The target is an IclR-ED domain-containing protein from an unclassified Curtobacterium.

Target sequence: MALDSGRLLRVAATSPVLSRNIVQLACLDGIGVRYVDEHLGREPFASTARPGHVRPAGSTAIGLAALSGLDPDAASAVIAALPAADVEHATAAVPEARQRGYAIDPGRVHPSVFGVAVPVTGHPGFALGVPLVEVLPHAWRVEARRYQEVVAALRAAVSVVTAAPV

Starting minibinder sequence: GVDPEKVTGVSRKKFDSPILYLAALVHKFAKEYPGNKDIQDLLQEYGERYEEIREEDYSSEEFNELTDEFIEEFLEAKQEEAEQ

Structure prediction before any mutation:
């Protein structure tokens, strides 16, 4: 029924992989995503989005993940309304995120920040994400083991909270 | 020693965390010196060291010390390029 955001972030806070990271929950709000809750982790930085902020859905990892959780026709309608700069990107990125189960932003929003996000299963339009600071340029990395672990941890947290209680 | 902003062209005070400052330096110089193998190797080495320290319990002092070392070595590598 309604998403228990507090429980979701508490589960994330106990994860060995997520507890040190900023973890953000957001939901679609028109062509943007509104941040609704957070876990600040060890090294929060003020430039990150905070609860109440809105960011473009078509260029952020968390926005693309949120779109990927919508019914395809609903996602297409939002994509068609995006700013022209984001339409082509989101058109390619949203189906890719739907297929693999997560979205990434390899520095498109901020060159030093690699966004990773997953849709919240059972709650269309919600996504859970992490803004990872990458010291090395993403193009220099052989597939980063760390961000794959973050994806897995995000999915695990979502699964724990969205599983039907018995 | 050396004023980091004069060497790097990047003001540390514009960043709200040490890791963002370090990432900004590495990303900047990777683009500015694409054909300089010594600088590229330096960026790779220090970028990896920063990320390894980050995976453990670390302090801003540890990052600052590593940053000072990096800036000194970067200045040396930059001066060697200019002398060729």
């Amino acid at each position: 029924m309604a998403l228990d955001s507090g429980r979701l972030l508490r589960v994330a806070a106990t994860s060995p992989v997520l507890s040190r990271n900023i973890v953000q929950l957001a939901c679609l709000d028109g062509i943007g995503v509104r941040y609704v809750d957070e876990h600040l982790g060890r090294e929060p930085f003020a430039s990150t989005a905070r609860p109440g902020h809105v960011r473009p859905a078509g260029s952020t990892a968390i926005g693309l993940a949120a779109l990927s959780g919508l019914d395809p026709d609903a996602a297409s309608a939002v994509i068609a309304a995006l700013p022209a700069a984001d339409v082509e990107h989101a058109t390619a990125a949203v189906p890719e995120a739907r297929q693999r189960g997560y979205a990434i932003d390899p520095g498109r929003v901020h060159p030093s920040v690699f966004g990773v996000a997953v849709p919240v299963t059972g709650h269309p339009g919600f996504a859970l994400g992490v803004p990872l600071v990458e010291v090395l340029p993403h193009a220099w990395r052989v597939e980063a083991r760390r961000y794959q672990e973050v994806v897995a941890a995000l999915r695990a947290a979502v699964s724990v909270v969205t599983a039907a209680p018995v | 020693g050396v004023d980091p902003e004069k060497v790097t062209g990047v003001s540390r005070k514009k960043f709200d965390s040490p890791i963002l400052y370090l990432a900004a330096l590495v990303h900047k110089f990777a683009k500015e010196y694409p054909g300089n193998k010594d600088i590229q190797d330096l960026l790779q080495e220090y970028g990896e060291r920063y990320e390894e320290i980050r995976e453990e319990d670390y302090s801003s002092e540890e990052f600052n010390e590593l940053t000072d070392e990096f800036i000194e070595e970067f200045l040396e590598a930059k001066q060697e390029e200019a002398e060729q």

All structures and binding effects described here are computed rather than measured, so however plausible, they remain predictions.

## Mutant 1: Val26Ile

Val26Ile decreases predicted affinity relative to the starting design. In the binder's second helix, either side chain packs against the target's Val135, so the extra carbon finds no new partner. Binder Glu51 gains a salt bridge to target Arg146, and the contacts do not explain the decrease. The starting design remains the running best.

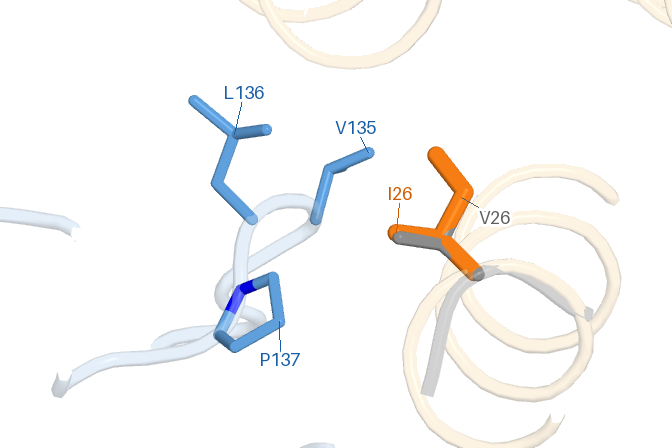
Val26Ile beside target Val135, Leu136 and Pro137, with the old side chain in gray, the new one in orange and target residues in blue. Here and below, any dashes link polar atoms that lie close in one sampled model; the description keeps to bonds found in a majority of the models.

## Mutant 2: Lys78Phe

With Lys78Phe, predicted affinity increases greatly. Neither residue, in the binder's fourth helix, makes steady contact with the target. Elsewhere, binder Val26 moves from target Val135 to Pro137. Binder His27 trades hydrogen bonds with the backbone of target Pro111 and Val135 for one with Leu136, and packs against Glu134. The effect is presumably indirect, perhaps through the way the binder's helices settle together. This mutant becomes the running best.

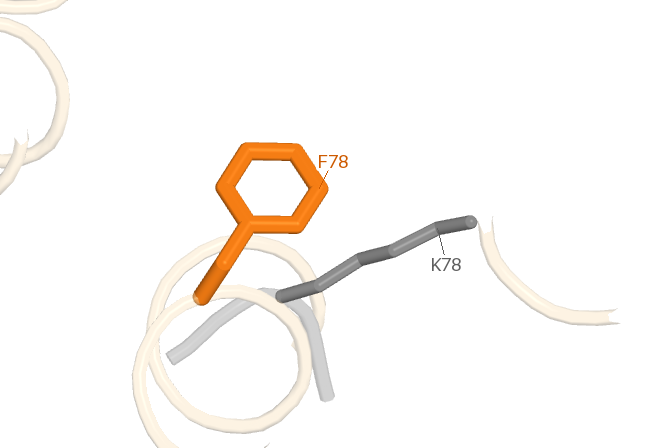
Lys78Phe, with the old binder superimposed on the new pose and no target residue near enough to draw.

## Mutant 3: His27Leu

Predicted affinity decreases with His27Leu. From the second helix, histidine packs against target Ser112, Glu134 and Trp140 and hydrogen-bonds to the backbone of Glu134 and Leu136. Leucine only packs against target Pro111. Exposed backbone needs polar partners, which a hydrocarbon side chain cannot supply, and this probably accounts for the loss. His27 stays.

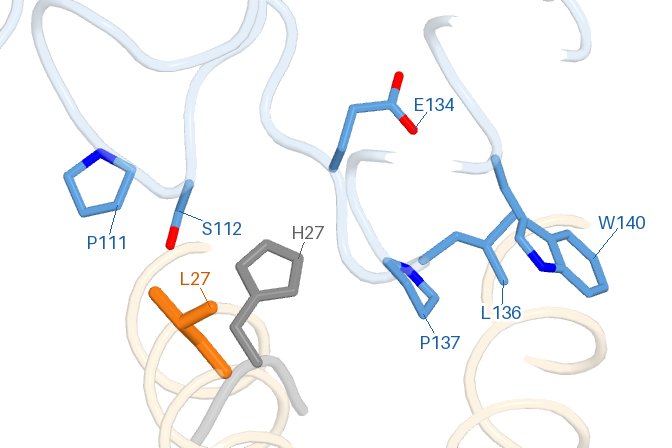
His27Leu among target Pro111, Ser112, Glu134, Leu136, Pro137 and Trp140.

## Mutant 4: Tyr50Phe + Ser60Glu

Tyr50Phe + Ser60Glu leaves predicted affinity essentially unchanged. In the third helix, phenylalanine packs against target Val135 as tyrosine does, suggesting that the hydroxyl is dispensable. In the fourth, glutamate gives up serine's hydrogen bond to the backbone of target Arg42, but still packs against that residue and also reaches Pro44. The mutations could each be neutral or could offset one another. Neither is adopted here.

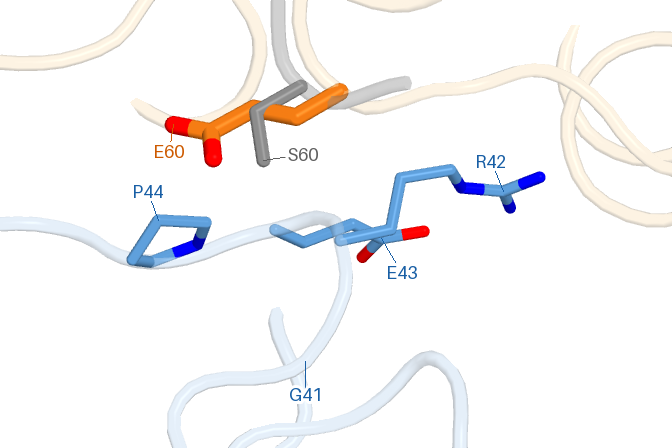
Ser60Glu beside target Gly41, Arg42, Glu43 and Pro44.

## Mutant 5: Glu51Arg + Phe63Trp

A large decrease in predicted affinity follows Glu51Arg + Phe63Trp. Glu51, in the third helix, packs against target Val135 and forms a salt bridge with Arg146. Arginine loses both interactions and merely grazes target Leu136. Either aromatic residue at binder position 63 packs against target Glu43. Reversing the charge near an arginine is the likelier cause, although the pair cannot be separated. Both mutations are discarded.

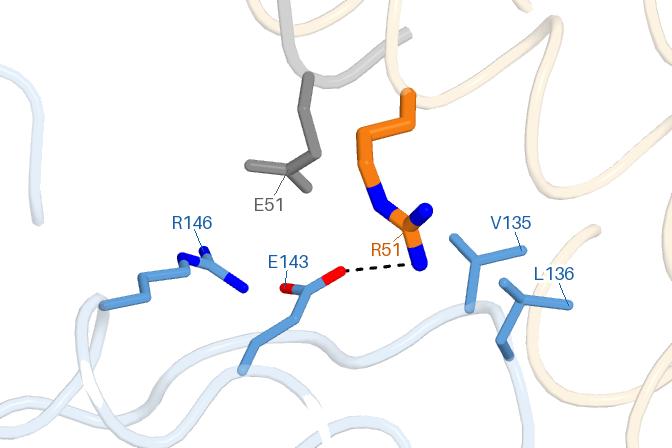
Glu51Arg near target Val135, Leu136, Glu143 and Arg146.

## Mutant 6: Ile19Phe

Ile19Phe sharply decreases predicted affinity. Isoleucine, in the second helix, packs against target Val133 and Val135, and phenylalanine keeps these contacts while reaching Glu43. However, binder Arg54 loses its hydrogen bonds to target Arg42 and Val133 and comes close to the like-charged Arg20. The larger ring may displace a useful polar neighbor. Ile19 is retained.

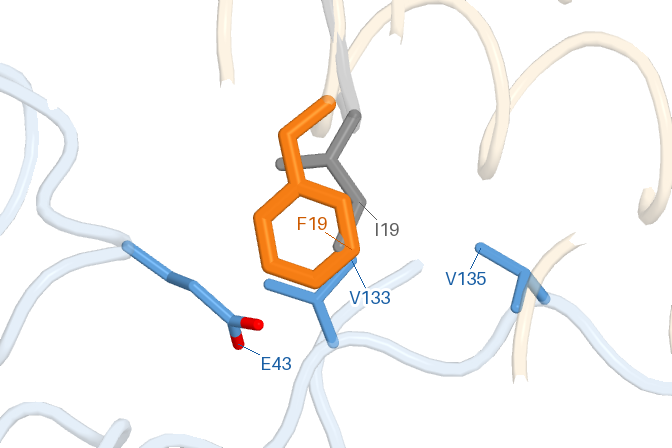
Ile19Phe beside target Glu43, Val133 and Val135.

## Mutant 7: Val26Tyr + Gln40Asn

For Val26Tyr + Gln40Asn, predicted affinity decreases. Tyrosine exchanges valine's contact with target Pro137 for packing against Val135, Leu136 and Trp140. In the third helix, Gln40 only brushes target His138, and asparagine only brushes Trp140. Meanwhile, binder His27 loses its hydrogen bond to the backbone of target Leu136. Crowding by the adjacent tyrosine is a possible cause, though it is not isolated. The running best stands.

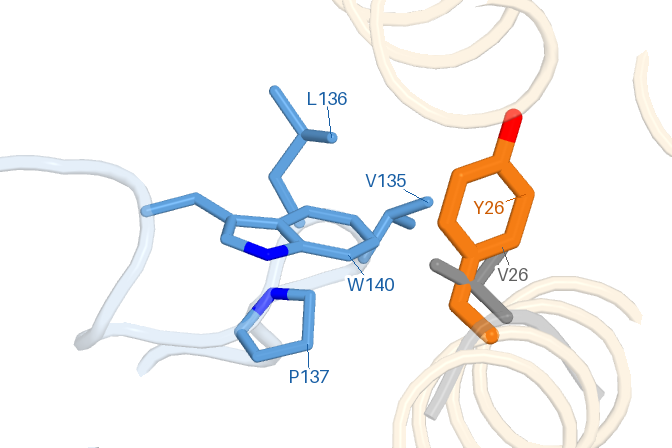
Val26Tyr among target Val135, Leu136, Pro137 and Trp140.

## Mutant 8: Gly47Leu + Glu56Gln

Gly47Leu + Glu56Gln decreases predicted affinity substantially. In the third helix, leucine packs against target Val135 and Leu136, which glycine scarcely touches, but binder Glu51 loses its contact with Val135. In the following loop, glutamine loses the hydrogen bond that the Glu56 backbone makes to target Arg42. Glycine may leave room for a close approach, and removing a negative charge near arginine could also be costly. Neither mutation is kept.

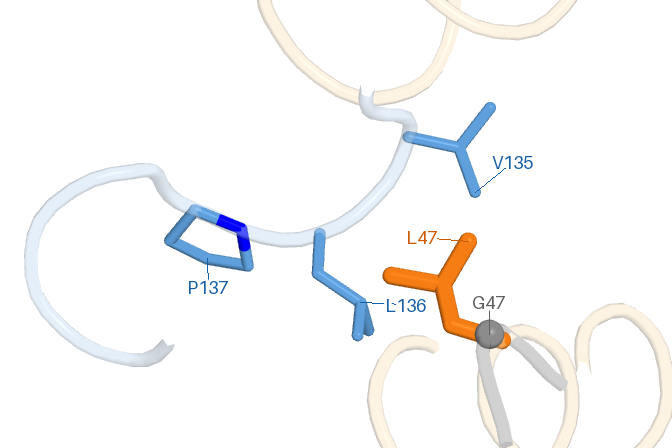
Gly47Leu facing target Val135, Leu136 and Pro137.

## Mutant 9: Tyr50Leu

Predicted affinity decreases when Tyr50Leu is introduced. Leucine still packs against target Val135, but binder Glu51 no longer does, and binder His27 loses its hydrogen bond to the backbone of target Leu136. Since phenylalanine is tolerated in mutant 4, an aromatic ring may support this region better than a smaller, branched side chain. The running best is unchanged.

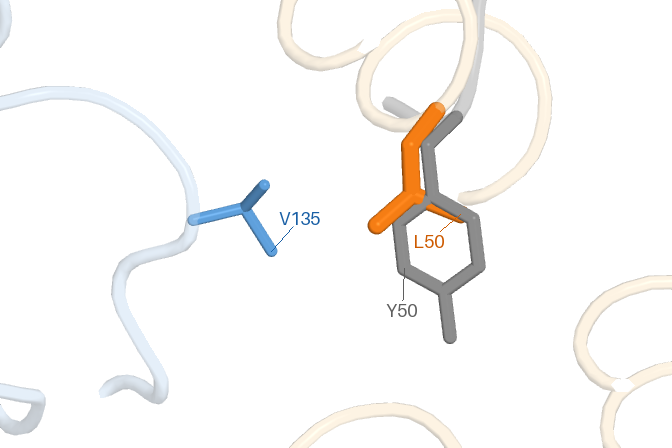
Tyr50Leu next to target Val135.

## Mutant 10: Val26Ile + Tyr50Phe

Val26Ile + Tyr50Phe increases predicted affinity. Isoleucine spans target Val135 and Pro137, whereas valine reaches only Pro137, and phenylalanine preserves the packing against Val135. Both changes make the surface facing these nonpolar residues more hydrophobic, which may explain the gain. Val26Ile alone lowers predicted affinity in the starting design, so its effect appears to depend on context, whether Phe78, Phe50 or both. Neither mutation can take sole credit, and both join Lys78Phe in the running best.

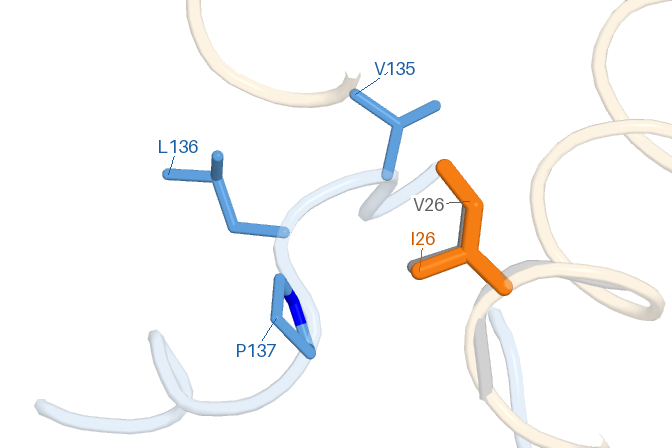
Val26Ile alongside target Val135, Leu136 and Pro137.

## Mutant 11: Ile26Leu + Arg54Met

With Ile26Leu + Arg54Met, predicted affinity decreases. Leucine keeps isoleucine's target partners. Arg54, in the third helix, forms a salt bridge with target Glu43 and a hydrogen bond to the backbone of Val133. Methionine loses both, although it packs against target Val135 and its backbone gains a hydrogen bond to Arg42. The missing charged group is a plausible cause, but leucine's different shape may contribute. Both mutations are dropped.

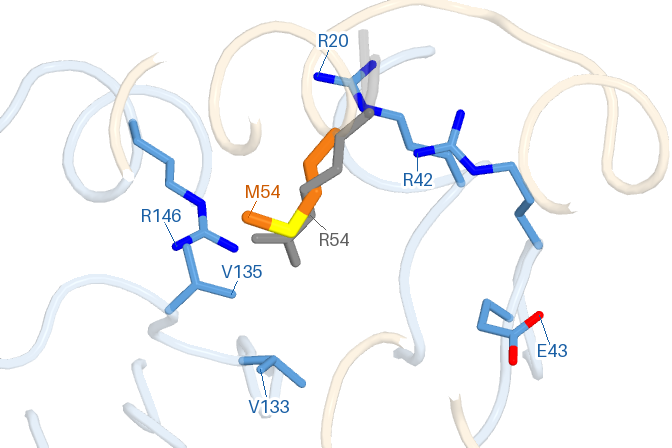
Arg54Met among target Arg20, Arg42, Glu43, Val133, Val135 and Arg146.

## Mutant 12: Glu51Phe

Glu51Phe brings a large decrease in predicted affinity. The modelled pose is too uncertain to assign new contacts, but phenylalanine cannot reproduce glutamate's salt bridge to target Arg146. This single mutation supports the inference from mutant 5 that the position prefers an acidic side chain. Glu51 remains.

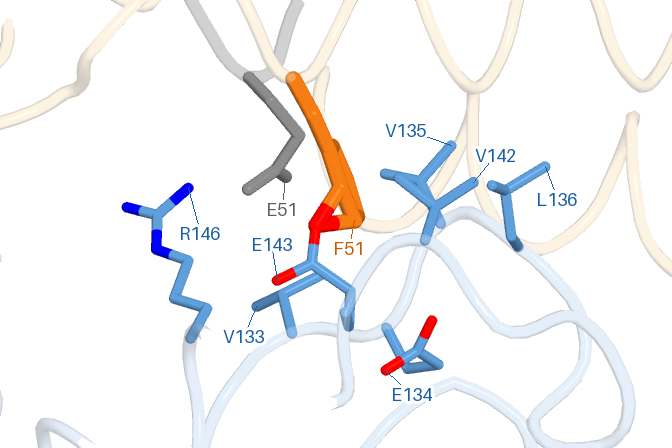
Glu51Phe near target Val133, Glu134, Val135, Leu136 and Arg146.

## Mutant 13: Leu22Gln + Ser60Asp

Predicted affinity decreases markedly with Leu22Gln + Ser60Asp. Leu22, in the second helix, packs against target Val135, while the polar glutamine has no steady contact. Aspartate loses serine's backbone hydrogen bond and packing with target Arg42, and binder Asp57 loses its salt bridge to the same arginine. Mutant 4 tolerates an acid at position 60, so charge alone is an unlikely explanation. The lost leucine, aspartate's shorter reach or both may be responsible. The pair is set aside.

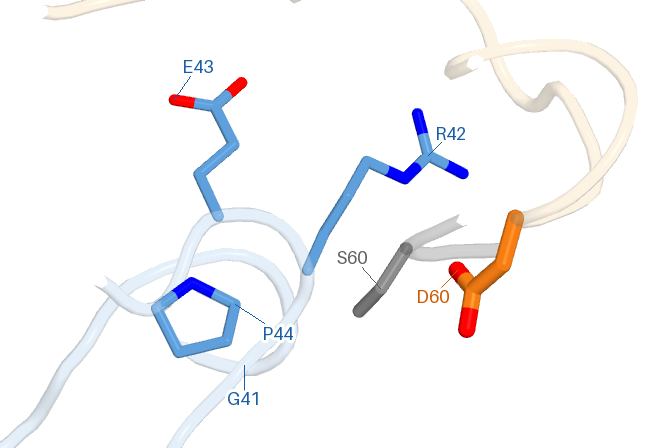
Ser60Asp near target Gly41, Arg42, Glu43 and Pro44.

## Mutant 14: Tyr58Trp

Tyr58Trp greatly decreases predicted affinity. Both rings, in the loop between the third and fourth helices, make only glancing contact with target Arg42, so local contacts do not explain the result. Farther away, binder His27 loses its hydrogen bonds to target Ser112 and Leu136 and its packing against Trp140, which suggests that the bulkier ring alters how the binder sits. Tyr58 is preserved.

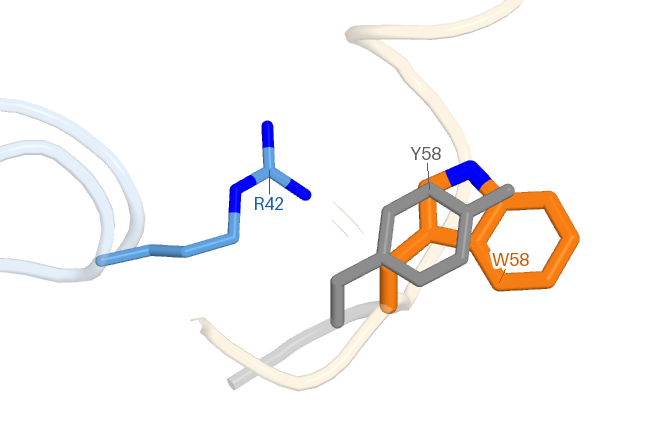
Tyr58Trp beside target Arg42.

## Mutant 15: Asp16Ser + Glu51Thr

Asp16Ser + Glu51Thr produces a steep decrease in predicted affinity. Asp16, in the loop before the second helix, packs against target Phe45 and Ala46 and hydrogen-bonds to the backbone of Ala46 and Ser47. Serine makes no steady contact. Threonine, short and uncharged, loses the salt bridge and only skims target Arg146 and its surroundings. The pose shifts, probably because separate anchors are removed together, although their shares are unknown. Neither mutation is carried forward.

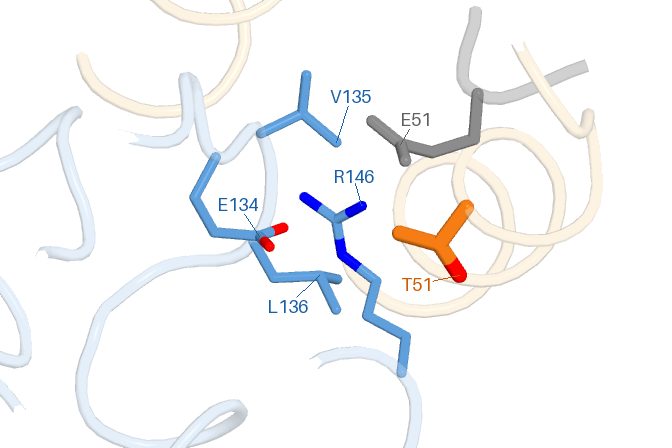
Glu51Thr near target Glu134, Val135, Leu136 and Arg146.

## Mutant 16: Gln44Trp

Predicted affinity decreases with Gln44Trp. Glutamine, in the third helix, packs against target Pro137, and tryptophan adds Leu136. In exchange, binder Gln40 loses a hydrogen bond to target His138, binder Leu43 leaves Pro137, and binder His27 leaves Trp140. The large ring seems to disturb more than it contributes, and Gln44 stays.

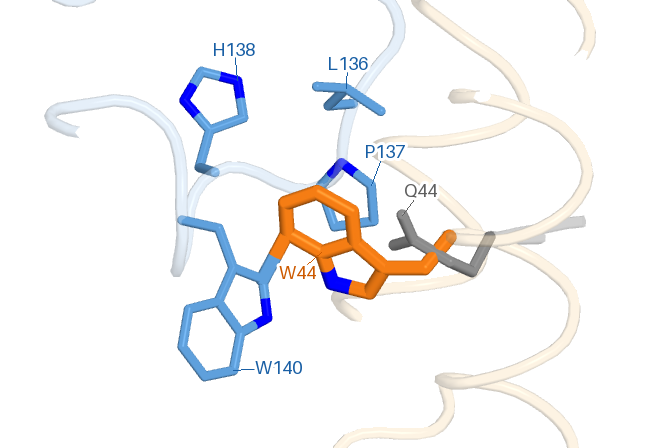
Gln44Trp beside target Leu136, Pro137, His138 and Trp140.

## The final design

The best design is mutant 10, which carries Val26Ile + Tyr50Phe + Lys78Phe. Its predicted affinity is far above that of the starting design, and its interface is modelled with confidence.

Final sequence: GVDPEKVTGVSRKKFDSPILYLAALIHKFAKEYPGNKDIQDLLQEYGERFEEIREEDYSSEEFNELTDEFIEEFLEAFQEEAEQ

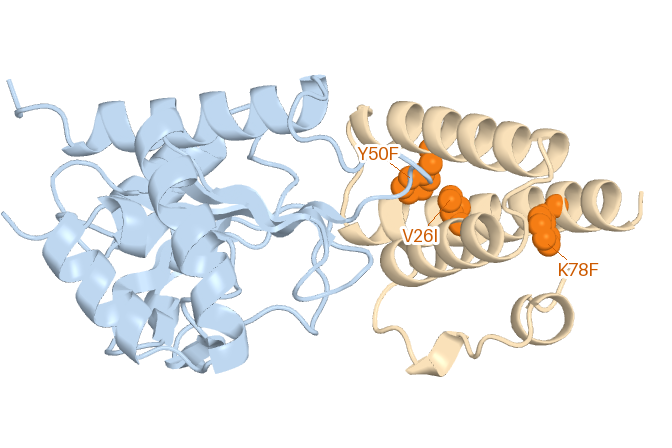
The final complex, with the target in pale blue, the binder in pale orange and side chains that differ from the start as orange spheres.

## What the target wants from a binder

The predictions favor closely fitted hydrophobic packing on the target's Val133, Val135 and Pro137. Moderate aliphatic side chains suit binder positions 19, 22 and 26, and an aromatic ring suits position 50. Phenylalanine is favored at binder position 78, although it has no steady target contact.

Around this patch, the predictions favor polar partners. Binder His27 bonds to target Ser112 and the backbone of Glu134 and Leu136, and binder Asp16 to the backbone of target Ala46 and Ser47. Binder Glu51 pairs with target Arg146, binder Arg54 with target Glu43, and binder Asp57 and Ser60 with target Arg42. Of these positions, only 27 and 51 are tested by single mutations.

The predictions argue against removing these polar groups, and against added bulk at binder positions 19, 44 and 58, and possibly 47. On this surface, a new contact often comes at the expense of those made by neighboring residues.